The binder covers a surface of Lactococcus isopentenyldiphosphate isomerase formed by an aromatic-rich strand, a neighboring helix and loops bearing several charged residues. All structures and outcomes here are computed views of that interface, and none is a laboratory measurement.

The target sequence is: MELFDIYDDDRNRTGRTAERNQKLKDGEYQLIVHVNIMNTQNQLLIQQRQPHKQDFPGYWDISVGGGVRAGETSRDAAEREVFEELGLAIDLAETVPYFWIHFPNGFADEYIVHQDLELDMLNLQQTEVQNVKWASYDEVMSMLTEGTFFPYHQSMLELIFSFSEIGEKT

The starting design, a 68-residue minibinder, is: MKKFDRDKLIKLIANAAKILMRKMGSEDPKVELDEKEVDGVPYIVVSAIDDDGKRYEFGISLDDDNIL

Predicted complex (target, then binder):
Amino acid sequence: MELFDIYDDDRNRTGRTAERNQKLKDGEYQLIVHVNIMNTQNQLLIQQRQPHKQDFPGYWDISVGGGVRAGETSRDAAEREVFEELGLAIDLAETVPYFWIHFPNGFADEYIVHQDLELDMLNLQQTEVQNVKWASYDEVMSMLTEGTFFPYHQSMLELIFSFSEIGEKT
Amino acid sequence: MKKFDRDKLIKLIANAAKILMRKMGSEDPKVELDEKEVDGVPYIVVSAIDDDGKRYEFGISLDDDNIL
């Protein structure tokens, strides 16, 4: 049985746990992580959800995401999810989230990992991930408009791509 | 040396505020800006409280290693 720590409004562990998809009460929070893998051409690694998924079957999504299990840190979960879904080992020991979102019942830590990858060398978790590809900002926005990308708020995607552009001047 | 574009940061903060306003379902929420340190890293924090008293926050890292 997979358990997740319940956090309070200040992001302290309460000592209680919840099961996956358990409805949380007001003032209870779960922590999730998103890992956004960007290459040197300012493209986001996107994954395609399997067609049998209950939520958003066949939609494209960011590189990796998942819940932070009981006893894990945000970094632990981010590393684990990338390895599970893509077969890729990353080291986030010196990394903090580029941004986070605090909303009712949840905290989401947003990591950005800058790495060029040979996509055919990845080991995709076939039960969850159908395909991967590199996508530019314009490609992702087109998918969002067409309703084929997980419906994140546009400004979240803008943040991800904007952080990747910061080291380049025009 | 890597530097964060200040004009781009202001735009990102404005977009974070828009995200919060839409999630809250309010056309005129009271949005606040602050600074907060998490694990020794400074963040700019955009926050708001909806009509039911529920808190929303958006933190943007100012760590040179993450921002650069």
């Amino acid at each position: 049985m997979e358990l997740f720590d319940i956090y309070d409004d200040d992001r302290n562990r309460t000592g209680r746990t919840a099961e996956r998809n358990q409805k949380l009460k007001d003032g209870e929070y779960q922590l999730i992580v998103h890992v956004n893998i960007m290459n040197t051409q300012n493209q986001l690694l996107i994954q395609q959800r399997q067609p049998h998924k209950q939520d958003f079957p066949g939609y494209w999504d960011i590189s990796v995401g998942g819940g932070v299990r009981a006893g894990e840190t945000s970094r632990d979960a981010a590393e684990r999810e990338v390895f599970e879904e893509l077969g890729l080992a990353i080291d986030l020991a010196e990394t903090v989230p580029y941004f986070w979102i605090h909303f009712p019942n949840g905290f989401a830590d947003e990591y950005i990992v800058h790495q060029d990858l040979e996509l055919d060398m990845l080991n995709l978790q076939q039960t969850e991930v159908q395909n991967v590809k590199w996508a530019s900002y314009d490609e992702v926005m087109s998918m969002l408009t067409e309703g084929t990308f997980f419906p994140y708020h546009q400004s979240m995607l803008e943040l991800i791509f904007s952080f990747s552009e910061i080291g380049e001047k025009t | 040396m890597k530097k964060f574009d200040r004009d781009k940061l202001i735009k990102l903060i404005a977009n974070a505020a828009k995200i919060l306003m839409r999630k809250m379902g309010s056309e005129d929420p009271k949005v606040e800006l602050d600074e907060k340190e998490v694990d020794g890293v400074p963040y700019i924090v955009v926050s708001a409280i909806d009509d039911d008293g529920k808190r929303y926050e958006f933190g943007i890292s100012l760590d040179d290693d993450n921002i650069l």

The binder's third strand pairs with the target strand through backbone hydrogen bonds, while its first helix lies against the target helix. Each round alters the baseline, meaning the best binder so far.

What does K2M do in the binder's N-terminal loop? It leaves predicted binding essentially unchanged. Neither lysine nor methionine keeps a steady contact with the target, which may be why the charge is dispensable. The starting design remains the baseline.

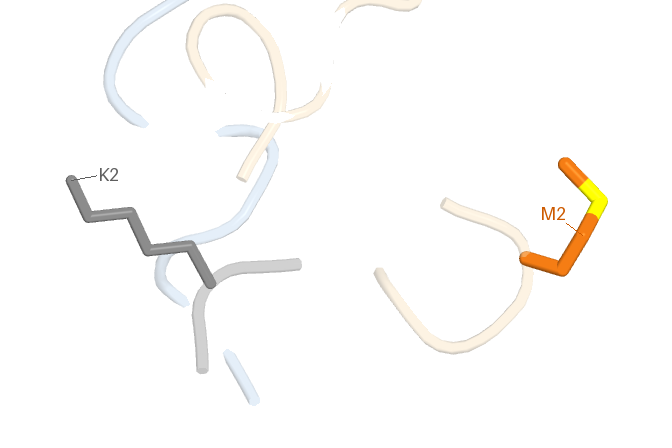
K2M, with the old binder laid onto the new pose and no target residue near enough to draw; close-ups show old side chains in gray, new ones in orange and target residues in blue. Dashes in these pictures mark polar contacts in a single prediction; the text goes by what most predictions agree on, which may be fewer bonds.

How does the design fare with K8N + E57S, in the first helix and third strand? Predicted affinity stays about level, and neither change is kept. Binder Lys8 grazes target Ser162, whereas Asn8 rests against target Ile166. Binder Ser57 loses glutamate's packing against target His102 but retains the backbone hydrogen bond to it, which needs no long side chain.

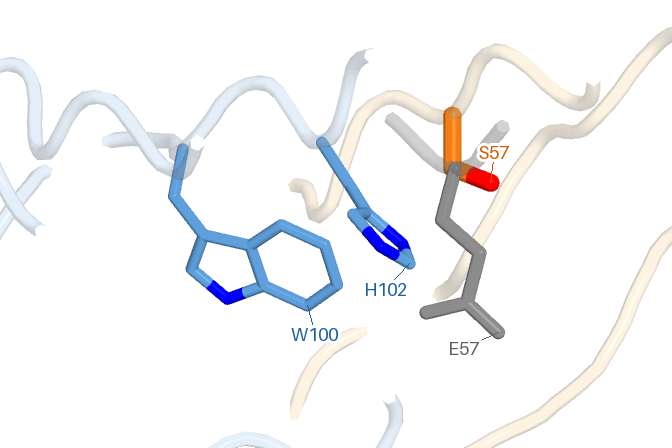
E57S beside target Trp100 and His102.

What follows from I60D in the third strand? Predicted affinity decreases sharply. Binder Ile60 sits against target Phe163, and the aspartate version cannot be placed reliably. The likely cost is putting a charge where a hydrophobic side chain meets an aromatic ring.

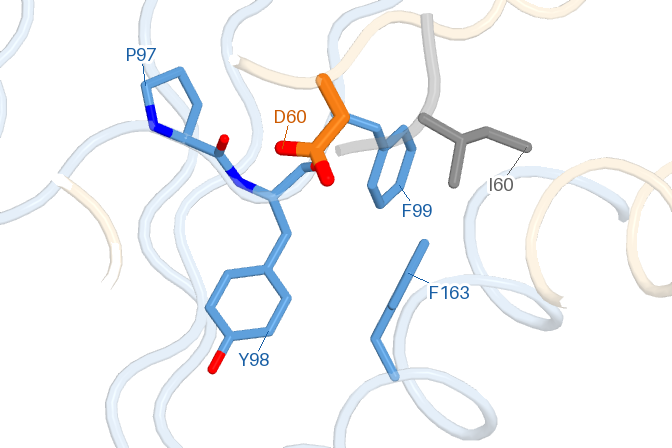
I60D with target Pro97, Tyr98, Phe99 and Phe163.

And V45M, in the second strand? Predicted binding is reduced. Binder Val45 touches target Trp100, but with methionine the binding arrangement becomes uncertain. Both are hydrophobic, so the difference probably lies in shape: valine is compact and suits strands, while methionine is long and flexible.

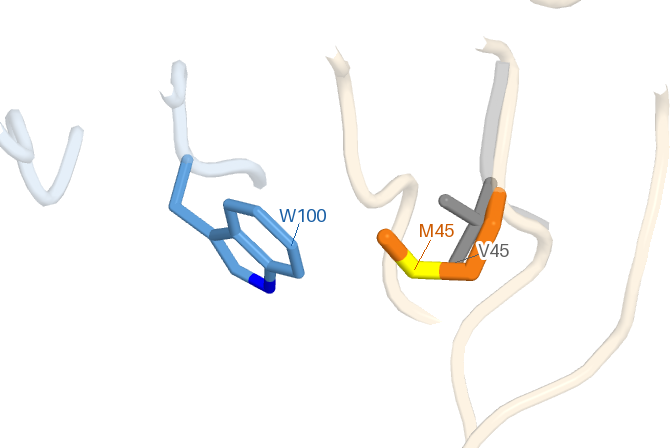
V45M next to target Trp100.

Where does N15K + G59Y lead? Predicted binding is greatly reduced. In the baseline, binder Asn15 on the first helix skims target Glu158, and binder Gly59 on the third strand shares a backbone hydrogen bond with target Trp100. The variant has no dependable pose. Tyrosine may crowd the paired strands, though this round cannot separate the two changes.

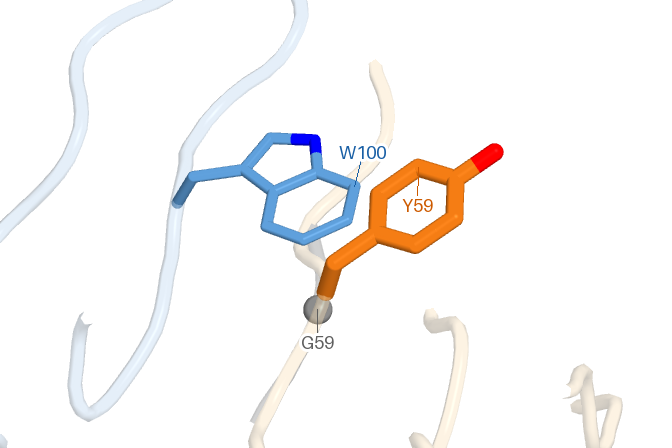
G59Y alongside target Trp100.

Does M1G, at the very start of the chain, make a difference? Predicted affinity increases, and this design becomes the baseline. Neither residue holds a steady target contact, and elsewhere binder Asn66 loses its hydrogen bond to the backbone of target Val96. The contacts do not explain the gain.

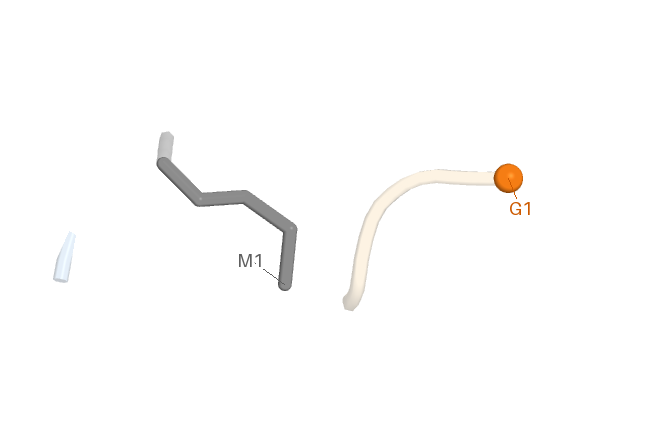
M1G, with the old binder laid onto the new pose and no target residue in drawing range.

What is the effect of Y43W in the second strand? It reduces predicted binding. Binder Tyr43 hydrogen-bonds to the backbone of target Pro97 and leans on target Trp100. Tryptophan contacts target Phe99 and Trp100 but loses that bond, suggesting that the tyrosine hydroxyl is worth more here than a larger ring.

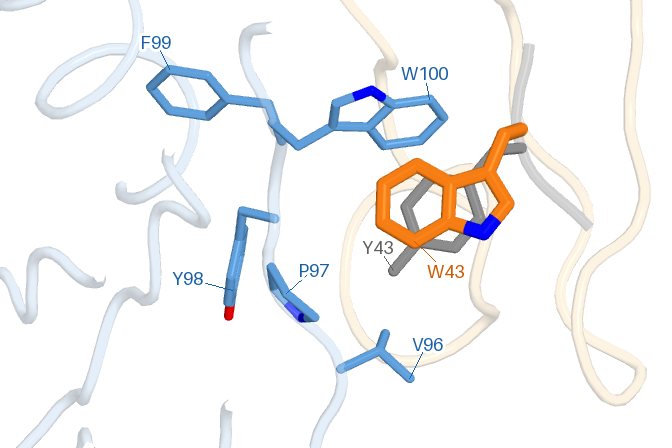
Y43W among target Val96, Pro97, Tyr98, Phe99 and Trp100.

How does I19V in the first helix turn out? Predicted binding is improved, so the change joins M1G in the baseline. Binder Ile19 contacts target Ser155, Met156 and Leu159, and valine keeps only Ser155 and Met156. Meanwhile, binder Arg55 gains a hydrogen bond to the backbone of target Asp9. The smaller side chain may let this particular design settle differently, without valine being generally preferable.

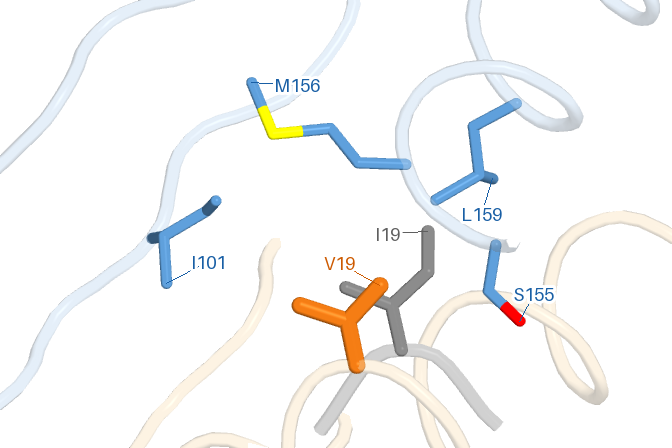
I19V facing target Ile101, Ser155, Met156 and Leu159.

What comes of V19A + E57W? Predicted affinity decreases steeply. Beforehand, binder Val19 meets target Ser155 and Met156, while binder Glu57 lies against target Trp100 and His102 and pairs with the latter's backbone. Afterward, no trustworthy pose emerges. Alanine could be too small or tryptophan too bulky, and either or both could be responsible.

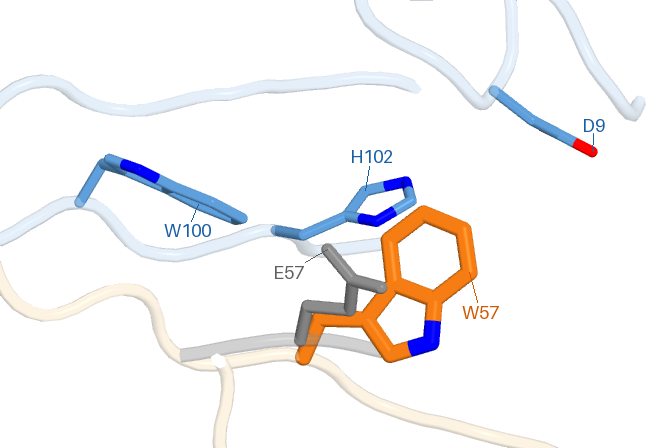
E57W with target Asp9, Trp100 and His102.

How about R22E + E57D, in the first helix and third strand? The pair reduces predicted binding. Both residues keep their predecessors' contacts and add a hydrogen bond, binder Glu22 to target His153 and binder Asp57 to target His102. However, binder Arg55 loses its hold on the target's Asp9 backbone, its salt bridge with Asp10 and its packing against His102. Those losses plausibly outweigh the new bonds.

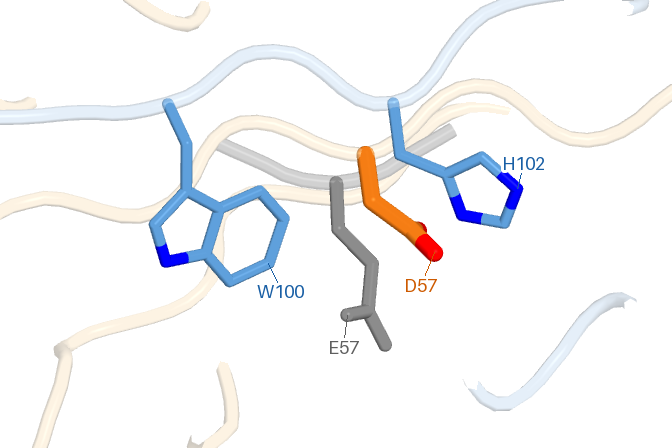
E57D near target Trp100 and His102.

What does E57V do alone? It brings a large decrease in predicted affinity. Binder Glu57's contacts with target Trp100 and His102 give way to an uncertain pose. Since the serine variant holds level and the aspartate variant suffers less than those with valine or tryptophan, this site may prefer polar side chains, although only valine is tested in isolation.

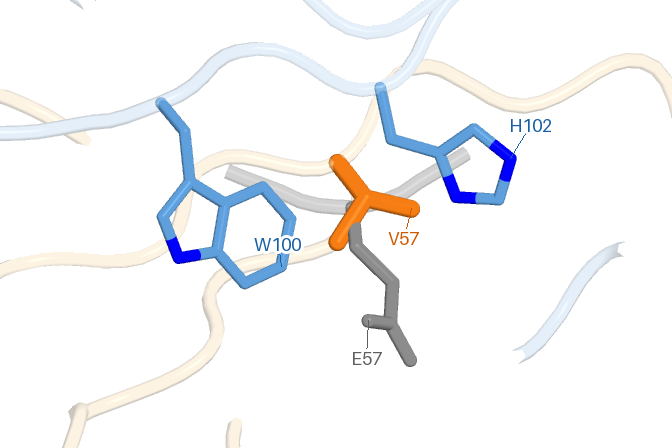
E57V beside target Trp100 and His102.

How does the first helix take K11R? Predicted binding is about the same, and the baseline stands. Binder Lys11 only brushes target Ser162, whereas arginine forms a salt bridge with target Glu165. Water competes for exposed charges, which may explain why the bridge brings no clear benefit.

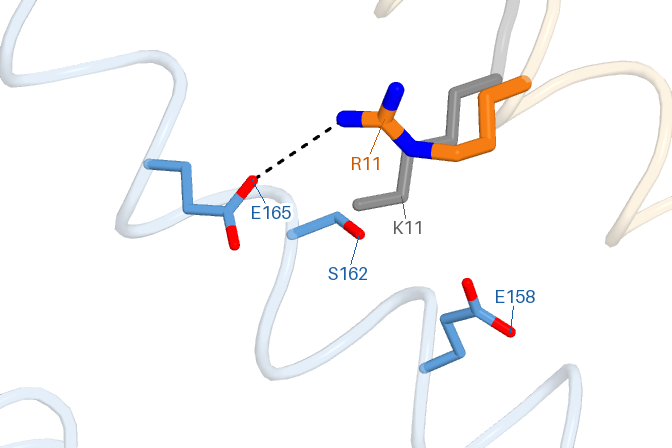
K11R with target Glu158, Ser162 and Glu165.

Does K2R in the N-terminal loop shift anything? Predicted affinity hardly moves, so lysine stays. Binder Lys2 has no lasting target contact, and arginine makes only a glancing one with target Lys169. As with methionine, the position seems to contribute little.

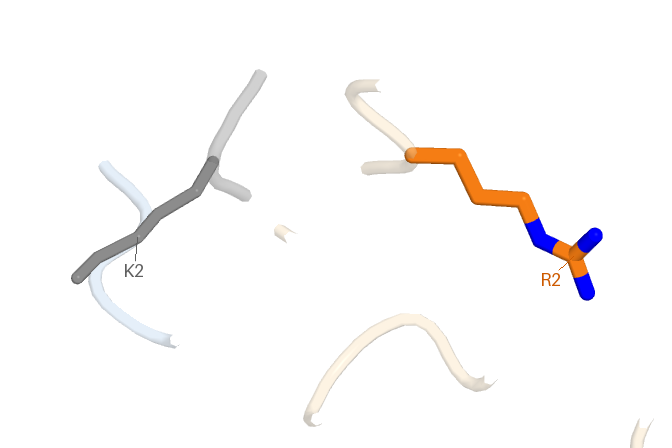
K2R, with the old binder laid onto the new pose and no target residue close enough to show.

What happens with D39A, in the loop between the first two strands? Predicted binding is strongly reduced. Binder Asp39 forms a salt bridge with target Arg75, and alanine offers no steady contact in its place. Binder Lys23 also loses contact with target Phe103, so this charge pair may help position the binder as a whole.

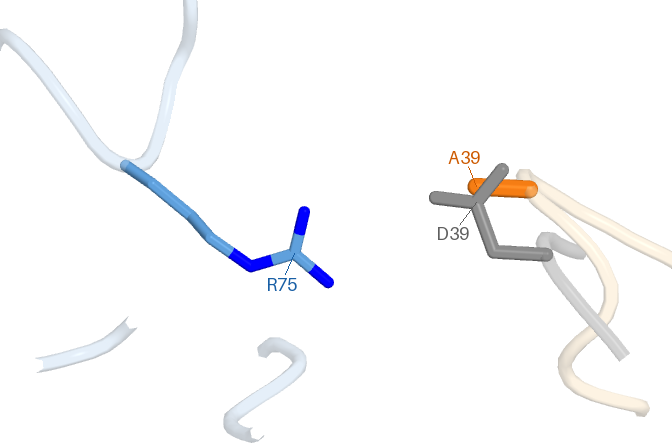
D39A opposite target Arg75.

What does K8Y bring to the first helix? Predicted affinity decreases greatly. Binder Lys8 lightly touches target Ser162, Phe163 and Glu165, while tyrosine presses against Ser162 and hydrogen-bonds to the backbones of Ser162 and Phe163. Binder Val38, Glu57 and Asn66 gain contacts too. Yet binder Arg55 loses the same interactions as with R22E + E57D, suggesting that accommodating the ring disturbs a more valuable patch.

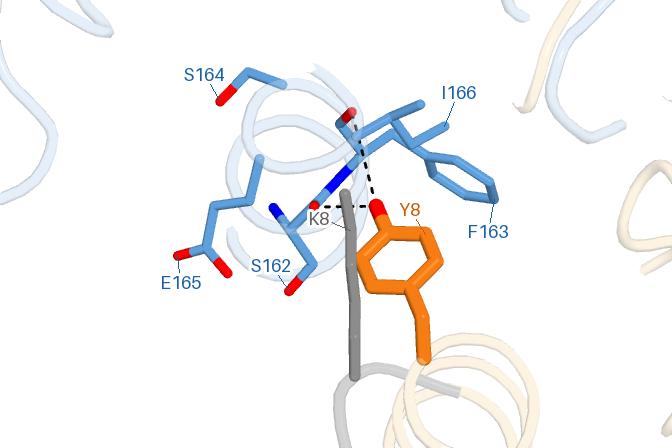
K8Y with target Ser162, Phe163, Ser164, Glu165 and Ile166.

How does N15L + N66H, in the first helix and C-terminal loop, compare with the baseline? Predicted binding is greatly improved, and both changes are carried forward. Binder Leu15 keeps asparagine's contacts with target Ser155 and Leu159 and adds Glu158. Binder His66 keeps target Tyr98 and adds Val96, while binder Lys11 now rests against target Ser162. Leucine favors helices and offers nonpolar surface, and histidine supplies a ring for packing, so either could account for the gain.

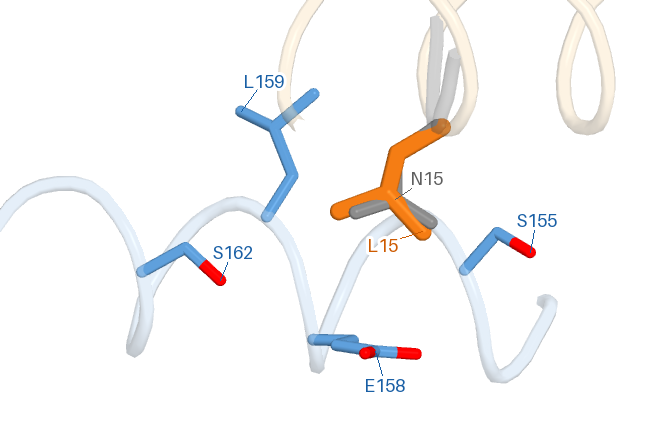
N15L facing target Ser155, Glu158, Leu159 and Ser162.

What results from R22H in the first helix? Predicted binding is effectively unchanged, and the baseline keeps arginine. Both side chains lie against target His153, so this contact apparently does not require arginine's length or full positive charge.

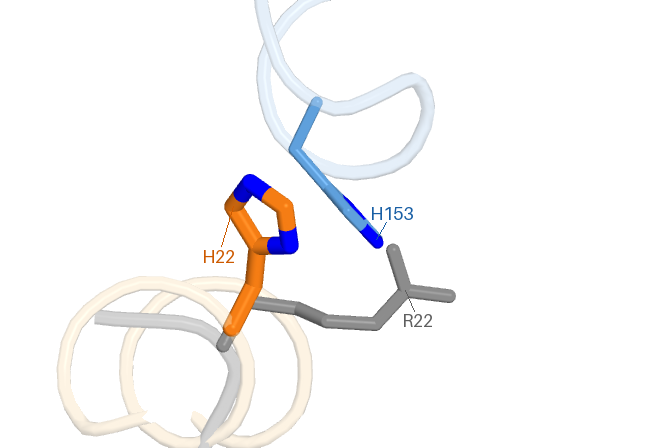
R22H next to target His153.

How does F58M play out in the third strand? Predicted affinity holds roughly steady, and the change is not adopted. Methionine reaches the same target residues as binder Phe58, namely Phe99, Ile101 and Leu159, although packing lapses between binder Lys11 and target Glu158 and between binder Glu57 and target Trp100. Hydrophobic bulk seems to matter more here than aromaticity.

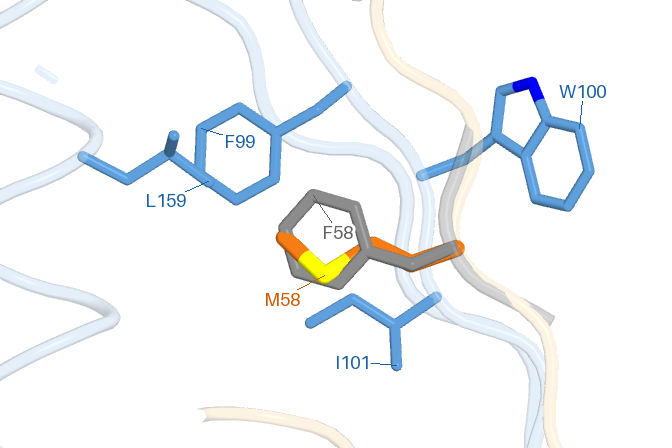
F58M among target Phe99, Trp100, Ile101 and Leu159.

What about V19I + V31I, in the first helix and a loop? Predicted binding is much the same, leaving the baseline in place. Binder residue 19 meets target Ser155 and Met156 either way, and binder residue 31 has no steady target contact in either form. Valine's earlier advantage may depend on its surroundings, which now include binder Leu15, or be masked by V31I.

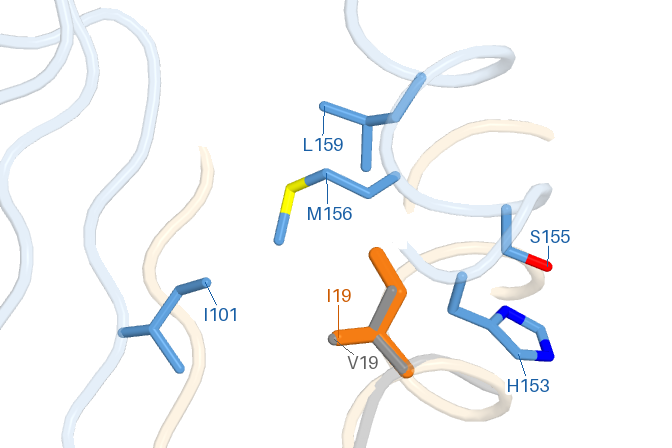
V19I with target Ile101, His153, Ser155, Met156 and Leu159.

The best design overall carries M1G + N15L + I19V + N66H, with a confidently modelled interface and predicted binding far better than at the start.

Its sequence is: GKKFDRDKLIKLIALAAKVLMRKMGSEDPKVELDEKEVDGVPYIVVSAIDDDGKRYEFGISLDDDHIL

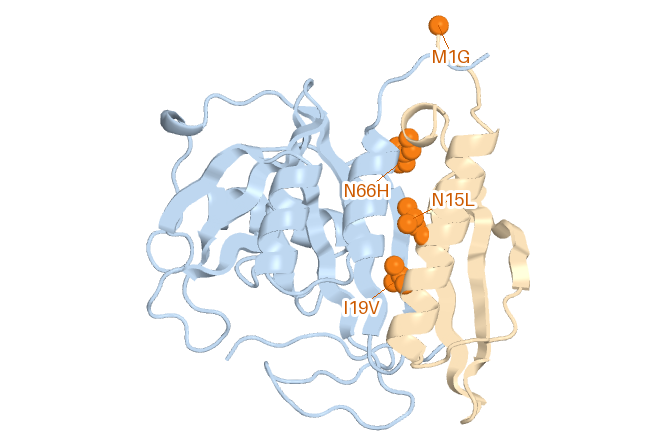
The whole final complex, with the target in pale blue, the binder in pale orange and side chains that differ from the start as orange spheres.

The predictions favor a binder strand that pairs through residues 57, 59 and 61 with the backbones of target His102, Trp100 and Tyr98. Along that strand, they point to a polar residue at 57, phenylalanine or methionine at 58, probably glycine at 59, and a hydrophobic residue at 60 for target Phe163. Beside it, compact binder Val45 suits target Trp100, and binder Tyr43 supplies a hydrogen bond to the backbone of target Pro97.

On the binder helix, the favored design offers leucine at 15 and valine or isoleucine at 19 to the target's Ser155, Met156 and Leu159. Binder His66 covers target Val96 and Tyr98, though its benefit cannot be separated from that of Leu15. The predictions also favor keeping binder Asp39 paired with target Arg75, and binder Arg55 with target Asp9 and Asp10. In the binder, they argue against aspartate at 60, methionine at 45, tryptophan at 43, valine at 57 and tyrosine at 8, and against adding local contacts at the expense of those charge pairs.